# Designing a minibinder against a Bacillota nucleotide kinase

A tryptophan, with its broad aromatic ring, sat on a strand at the site considered here. The target was a nucleotide kinase from Bacillota, and the binder was a small helical protein of 73 residues.

Target sequence: MKPLIFLNGPMGVGKSTVATILQQKFDRCAYLDGDWCYQVHPFRVTEESKALIIHNIAHLLDGYLRSPDVDLILFSWVMNKREIRNAVLSRMTERGKCLFVTLTASEETLRERFQKDIAAGLRTQDGFERALSYLPDYQADFGGLKLITDGRSPEECAETILNYIVSHRED

Starting binder: QLSLQGAKSSDELREIFLQLLSAAQAAGDGDGAADVIRKYKRIPKDNYGASAAFDPAVEERSEREEEERERRR

Backbone model:
């Protein structure tokens, strides 16, 4: 079965940076950011929009799993509750070799990274407050690899995840 | 003087970008307008991020904002 990597972690932890570095280390590697799957203005939360988001994510992941042009899939999303990941998995009709990776950071490191992004106009104070509110949820065990990013470059994080994938994709 | 730094929300950032663009266009500053458009494509999507739909606090806020918009129409 094709490896499907669930790259979890709070906003500002560096998921997309790490994912794009990691993608370049593999042939025929697809990358999906779950946040691409609902780009609607205004941002509305209804039962219909929640269902649409899960549908779009599962549909794209299923497509990559079926495609002869894709051998490995990276999926990044904030999944601070197991129910979110389970909703994606339960909607999928294709089966991959699922590997779970969670990027975390201390509050101090997350604050430092977010303040730089806010100063650059890339993120907002409300976004930071929401990211902070999720940190306690990441004390839970999501299975697989948990990677504390404090003091590590994105390249170092990608190398650790690469080694994890290579060691476990055959199990 | 308007700045993107320290914006509280994605909506506030969008408003600031639109004000900056309007000012550049009114001044005939074509290079400034192009720069604003380029930066606008980089506005954070914290309130647009699809994962936010699964946060009960965001859902409650979204419901209040929709009710307010409906009252105004």

That tryptophan was the target's W77. A script chose mutations in the binder, and each candidate was built on and compared with the best design so far, called the reference. However plausible, all structures and binding effects here were predictions, not measurements. The starting binder, the first reference, could not be placed reliably on the target.

## Candidate 1

Carrying S51L+F54M+S62T, the binder was predicted to bind less readily. The mutations changed two side chains in helix 3 and one in helix 4. Neither design had a dependable pose, so contacts could not explain the decline, and the reference stayed.

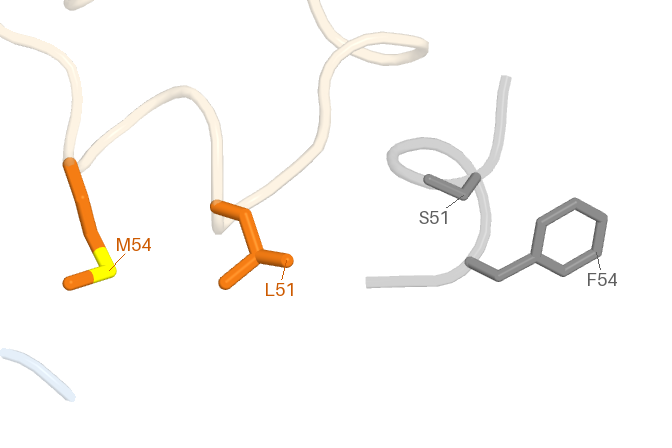
F54M and S51L, with the old binder laid onto the new pose: old side chains are gray, new ones orange and target residues blue, though none is near enough to appear here. Each close-up shows one of several predicted models, with close polar atoms joined by dashes; the text counts only contacts that most of the models share.

## Candidate 2

Under S3N+Q25L, the modelled interface became neither stronger nor weaker. One mutation exchanged polar residues in a loop, and the other made a helix 1 position hydrophobic. The binder's placement remained uncertain, and the pair was not adopted.

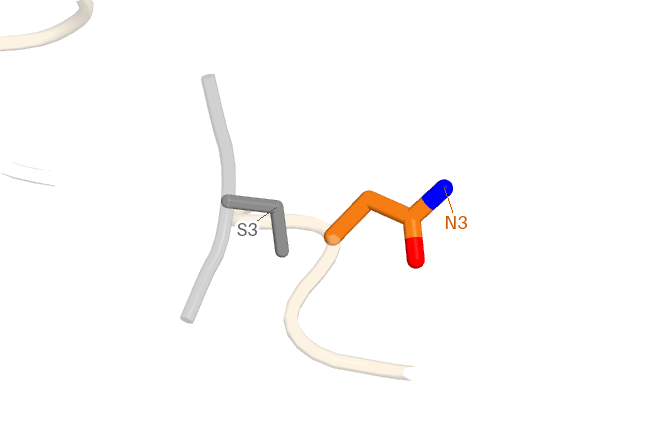
S3N, with no target residue close enough to be drawn.

## Candidate 3

With A50M+E66Q, the binder's predicted hold on the target loosened. Helix 3 gained a longer side chain and helix 4 lost a negative charge. Without a trustworthy pose, neither could be tied to a contact, and the starting design remained the reference.

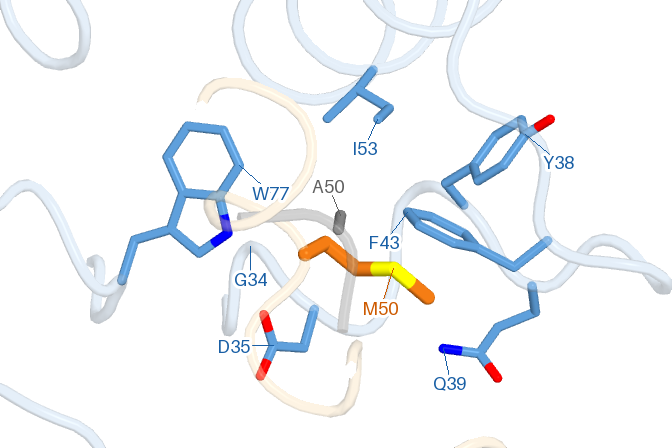
A50M among target residues including D35, Y38, I53 and W77.

## Candidate 4

Bearing R14Y+Q25L+P44K, the binder was predicted to bind far more readily, and it now took a well-defined pose. Its Y14, in helix 1, lay against target H41. Its K44, in helix 2, only grazed target V40, and its L25 made no lasting contact.

Replacing proline may have steadied helix 2, and tyrosine offered a ring to pack with the histidine, but no mutation was tested alone. Q25L had brought no evident gain in candidate 2. All three were carried forward in the new reference.

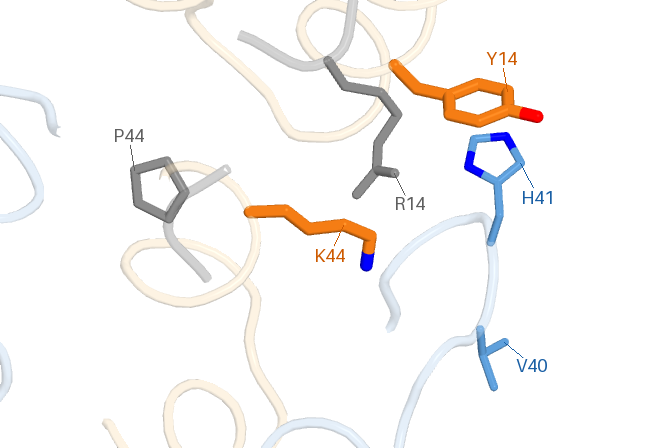
P44K and R14Y beside target V40 and H41, with the old binder laid onto the new pose.

## Candidate 5

Under Q5W+A50D+E66Y, the computed interface became weaker. The binder's loop residue Q5 had hydrogen-bonded to the backbone of target I118 and R123, whereas tryptophan merely rested on target G121. Binder Y66 lay against target R44 without the former salt bridge, although binder E63 picked one up.

In helix 3, D50 gained hydrogen bonds to the backbone of target C37 and Y38 but lost alanine's contact with target W77. The new interactions apparently did not repay the losses, and the mutations were dropped.

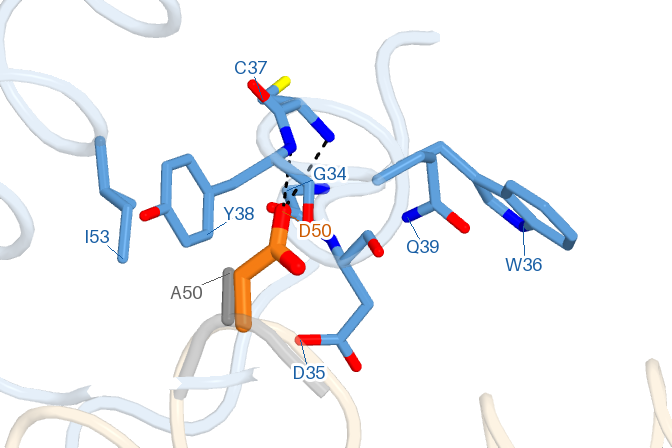
A50D with target D35, C37, Y38, I53 and their neighbours.

## Candidate 6

With Y14Q+K45R, the predicted hold was essentially unchanged. Binder Q14 still touched target H41 and added a hydrogen bond, suggesting that a ring was not essential there. In helix 2, K45 had formed salt bridges with target D33 and D35. Arginine kept the first and hydrogen-bonded to target S16, but approached the positive target R123. Binder D55 also lost its bridge to target R130. Gains and losses seemed to cancel, and the reference stood.

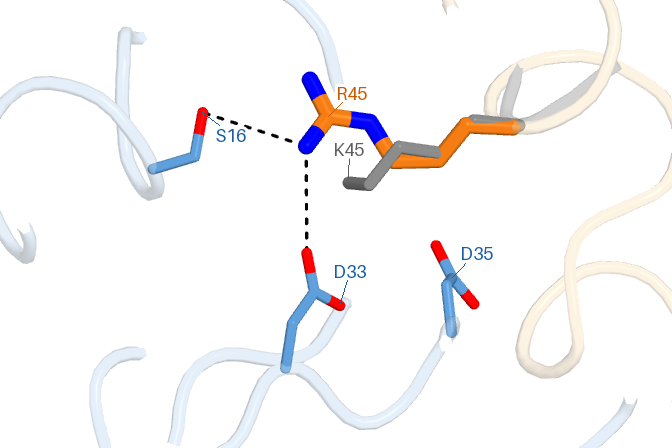
K45R with target S16, D33 and D35.

## Candidate 7

Given Q5F+R42A, the binder was expected to bind less readily. Phenylalanine lacked the amide with which binder Q5 had bonded to the target backbone, and it only brushed that loop. In helix 2, A42 still met target L122 but lost arginine's salt bridge to target D117. Either polar loss could have mattered, and neither mutation was kept.

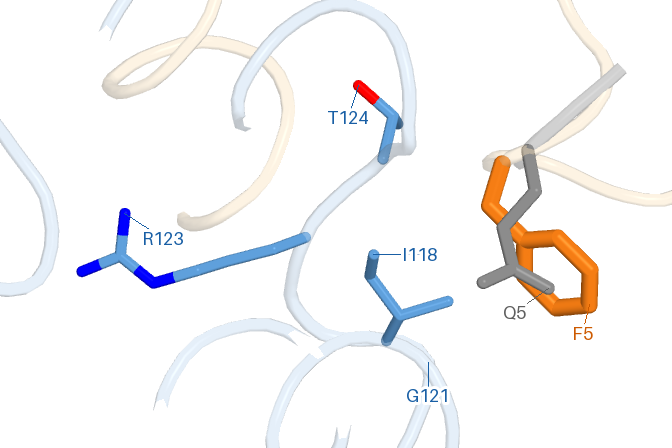
Q5F beside target I118, G121, R123 and T124.

## Candidate 8

Under Y14F+I43F+N47H, the modelled interface became much weaker. Without its hydroxyl, binder residue 14 no longer stayed against target H41. In helix 2, I43 had rested on target R123 and T124, and phenylalanine extended this to G121 and L122. Binder H47 kept a hydrogen bond to target T124 but lost the one to the G127 backbone.

Packing elsewhere suffered, including that of binder V58 with target F43, so the larger rings may have disturbed the fit. The reference was retained.

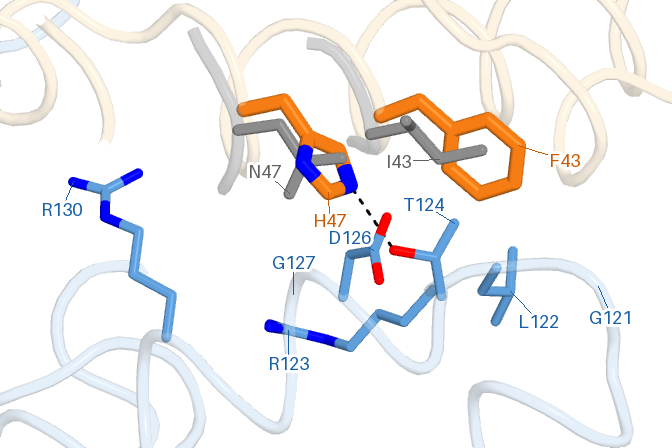
I43F and N47H with target G121 to T124, D126, G127 and R130.

## Candidate 9

With D55E+E66R, the predicted hold loosened. In a binder loop, E55 preserved aspartate's salt bridge to target R130 and hydrogen bond to target Y134. The charge reversal in helix 4 reduced a salt bridge with target R44 to a glancing contact, and binder R69 left target P42. That reversal seemed the likelier cause, though it was not isolated. Both mutations were discarded.

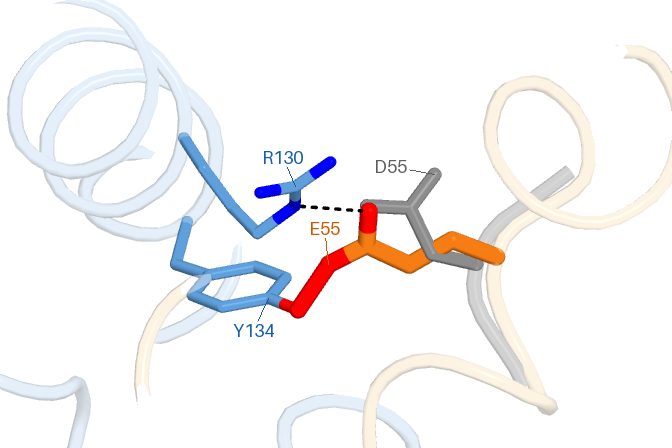
D55E with target R130 and Y134.

## Candidate 10

Carrying G30A+N47G, the binder was predicted to bind more readily. Both positions lay in helix 2, where residue 30 had no steady contact before or after. Binder N47 had hydrogen-bonded to target T124 and the G127 backbone, while glycine only skimmed target R130. Binder A50 also lost touch with target W77.

The contacts therefore did not explain the gain. Alanine may have stabilized the helix, or glycine may have eased a tight fit. This candidate became the reference, with both mutations kept.

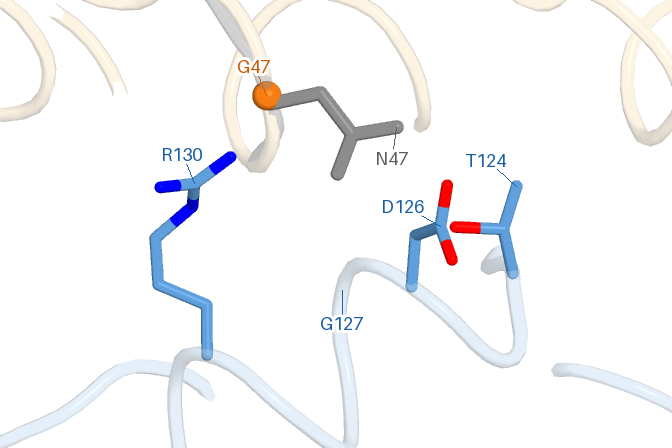
N47G near target T124, D126, G127 and R130.

## Candidate 11

Under Q5K+R42N+A50H, the computed interface became far weaker, and the binder could no longer be placed reliably. In the reference, binder A50 had nestled against target D35 and I53, with its backbone hydrogen-bonded to D35. Histidine may have been too large there, but the binder also gave up the amide of Q5 and the charge of R42. The set was rejected.

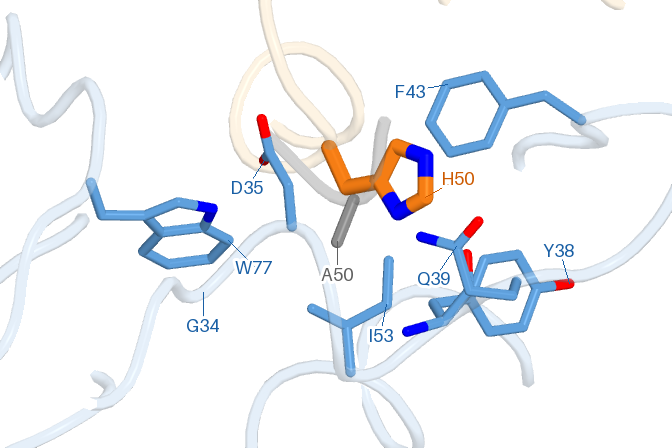
A50H among target residues including D35, Y38, F43, I53 and W77.

## Candidate 12

With D46A+A50K+D55N, the predicted hold loosened greatly, and again no dependable pose emerged. Binder D46 and D55 had paired with target R123 and R130, respectively. Removing both acids while adding a long, positive lysine plausibly spoiled both the charge match and the fit. The reference stayed.

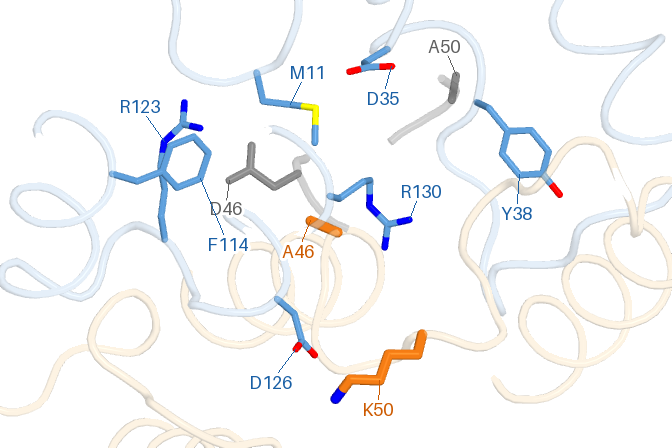
A50K and D46A, laid onto the earlier design's pose, with target residues including D35, Y38, R123 and R130.

## Candidate 13

Bearing D46E+S51V+D55F, the binder was expected to bind far less readily, and its pose shifted. Binder E46 gained hydrogen bonds to target T124 but lacked the salt bridge to R123. In helix 3, V51 still touched target W77, yet the backbones of binder residues 50 and 51 no longer bonded to target D35.

Binder F55, unable to pair with target R130 and Y134 as aspartate had, lay against target K50 and I84. The added hydrophobic contact apparently could not replace these polar anchors, and nothing was kept.

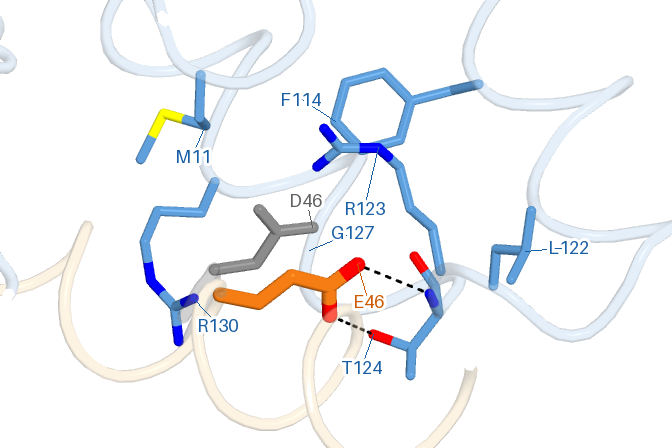
D46E with target residues including R123, T124 and R130.

## Candidate 14

Under R42Y+A50V, the modelled interface became much weaker. Binder Y42 stayed against target L122 but forfeited the salt bridge to D117. Binder V50 kept its backbone bond to target D35 and additionally reached Y38 and W77. The lost charge, crowding by the branched valine, or both may have been responsible. The reference was unchanged.

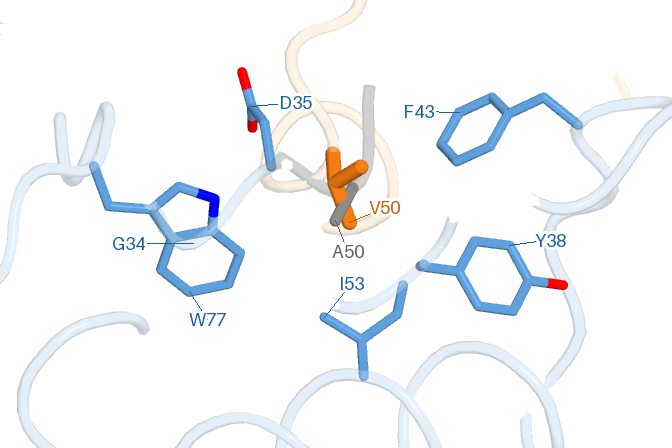
A50V with target G34, D35, Y38, F43, I53 and W77.

## Candidate 15

With F54H+V58H, the predicted hold loosened sharply. In helix 3, F54 had occupied a largely hydrophobic patch formed by target K50, I53, I54, W77 and I84. The smaller, more polar histidine kept W77 and I84 and bonded to the target's V78 backbone, but left the rest.

In helix 4, residue 58 exchanged packing with target F43 for a hydrogen bond to target R130, while binder D55 lost its bonds to R130 and Y134. Poorer burial and competition for that arginine were both plausible causes. Neither mutation was adopted.

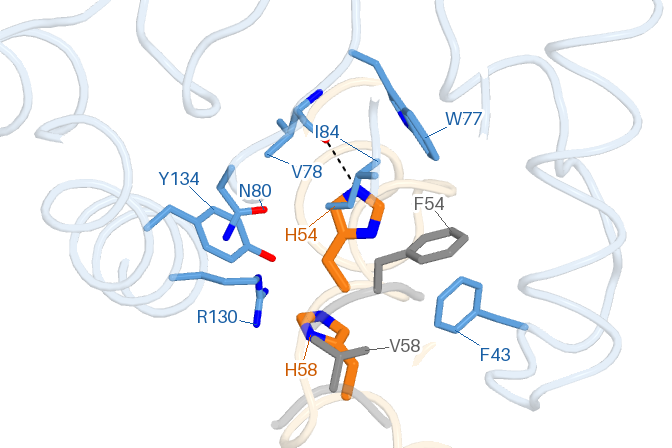
F54H and V58H with target residues including F43, W77, V78, I84 and R130.

## Candidate 16

Given Q5E+A50N+E59I, the binder was predicted to bind far less readily. Binder E5 lost glutamine's bonds to the target backbone, and I59, in helix 4, kept contact with target V45 but lost the salt bridge to target K50. Binder N50 added hydrogen bonds to the backbone of target G34, D35 and Y38, while contacts along the binder's helix 2 rearranged. The extra bonds apparently failed to offset the losses, and the reference stood.

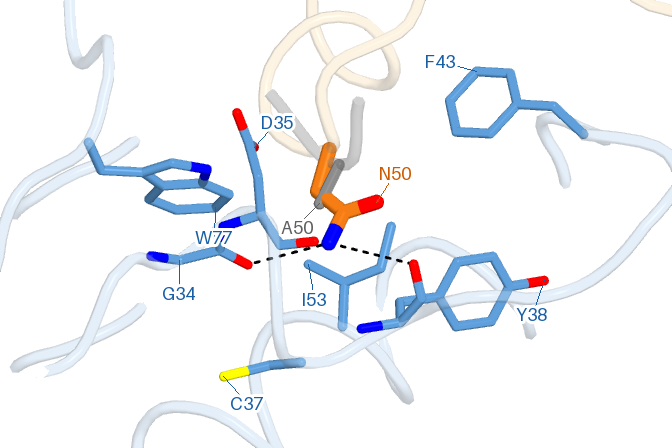
A50N among target residues including G34, D35, Y38 and W77.

## The resulting design

The best design was candidate 10, which carried R14Y+Q25L+G30A+P44K+N47G and was predicted to bind far better than the start.

Final sequence: QLSLQGAKSSDELYEIFLQLLSAALAAGDADGAADVIRKYKRIKKDGYGASAAFDPAVEERSEREEEERERRR

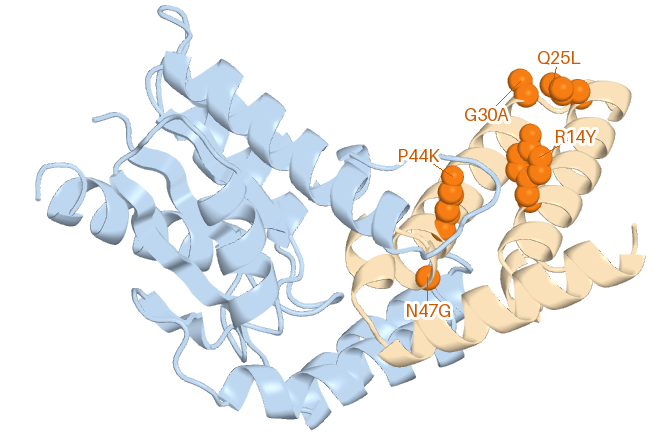
The whole final complex, with the target pale blue, the binder pale orange and side chains that differ from the start as orange spheres.

## What this target wanted from a binder

The predictions favored a hydrophobic centre, with binder F54 against target W77 and its neighbours and binder V58 against target F43. Nearby, small residues at binder positions 50 and 51 presented their backbone to target D35. Every larger residue tried at position 50 belonged to a poorer candidate, although always alongside other mutations.

Around that centre, the favored designs matched the target's charges. Binder acids D46, D55, E59 and E66 met target R123, R130, K50 and R44, respectively. Binder R42 met target D117, and binder K45 met target D33 and D35. Glutamine at binder position 5 bonded to the target backbone, and either tyrosine or glutamine at position 14 maintained contact with target H41. In helix 2, the best design had A30, K44 and G47, which made little or no contact and may have acted through the binder's shape.

The predictions argued against bulk at binder position 50, polar replacements at 54 and 58, and removing or reversing paired charges, even when the new side chains made extra contacts.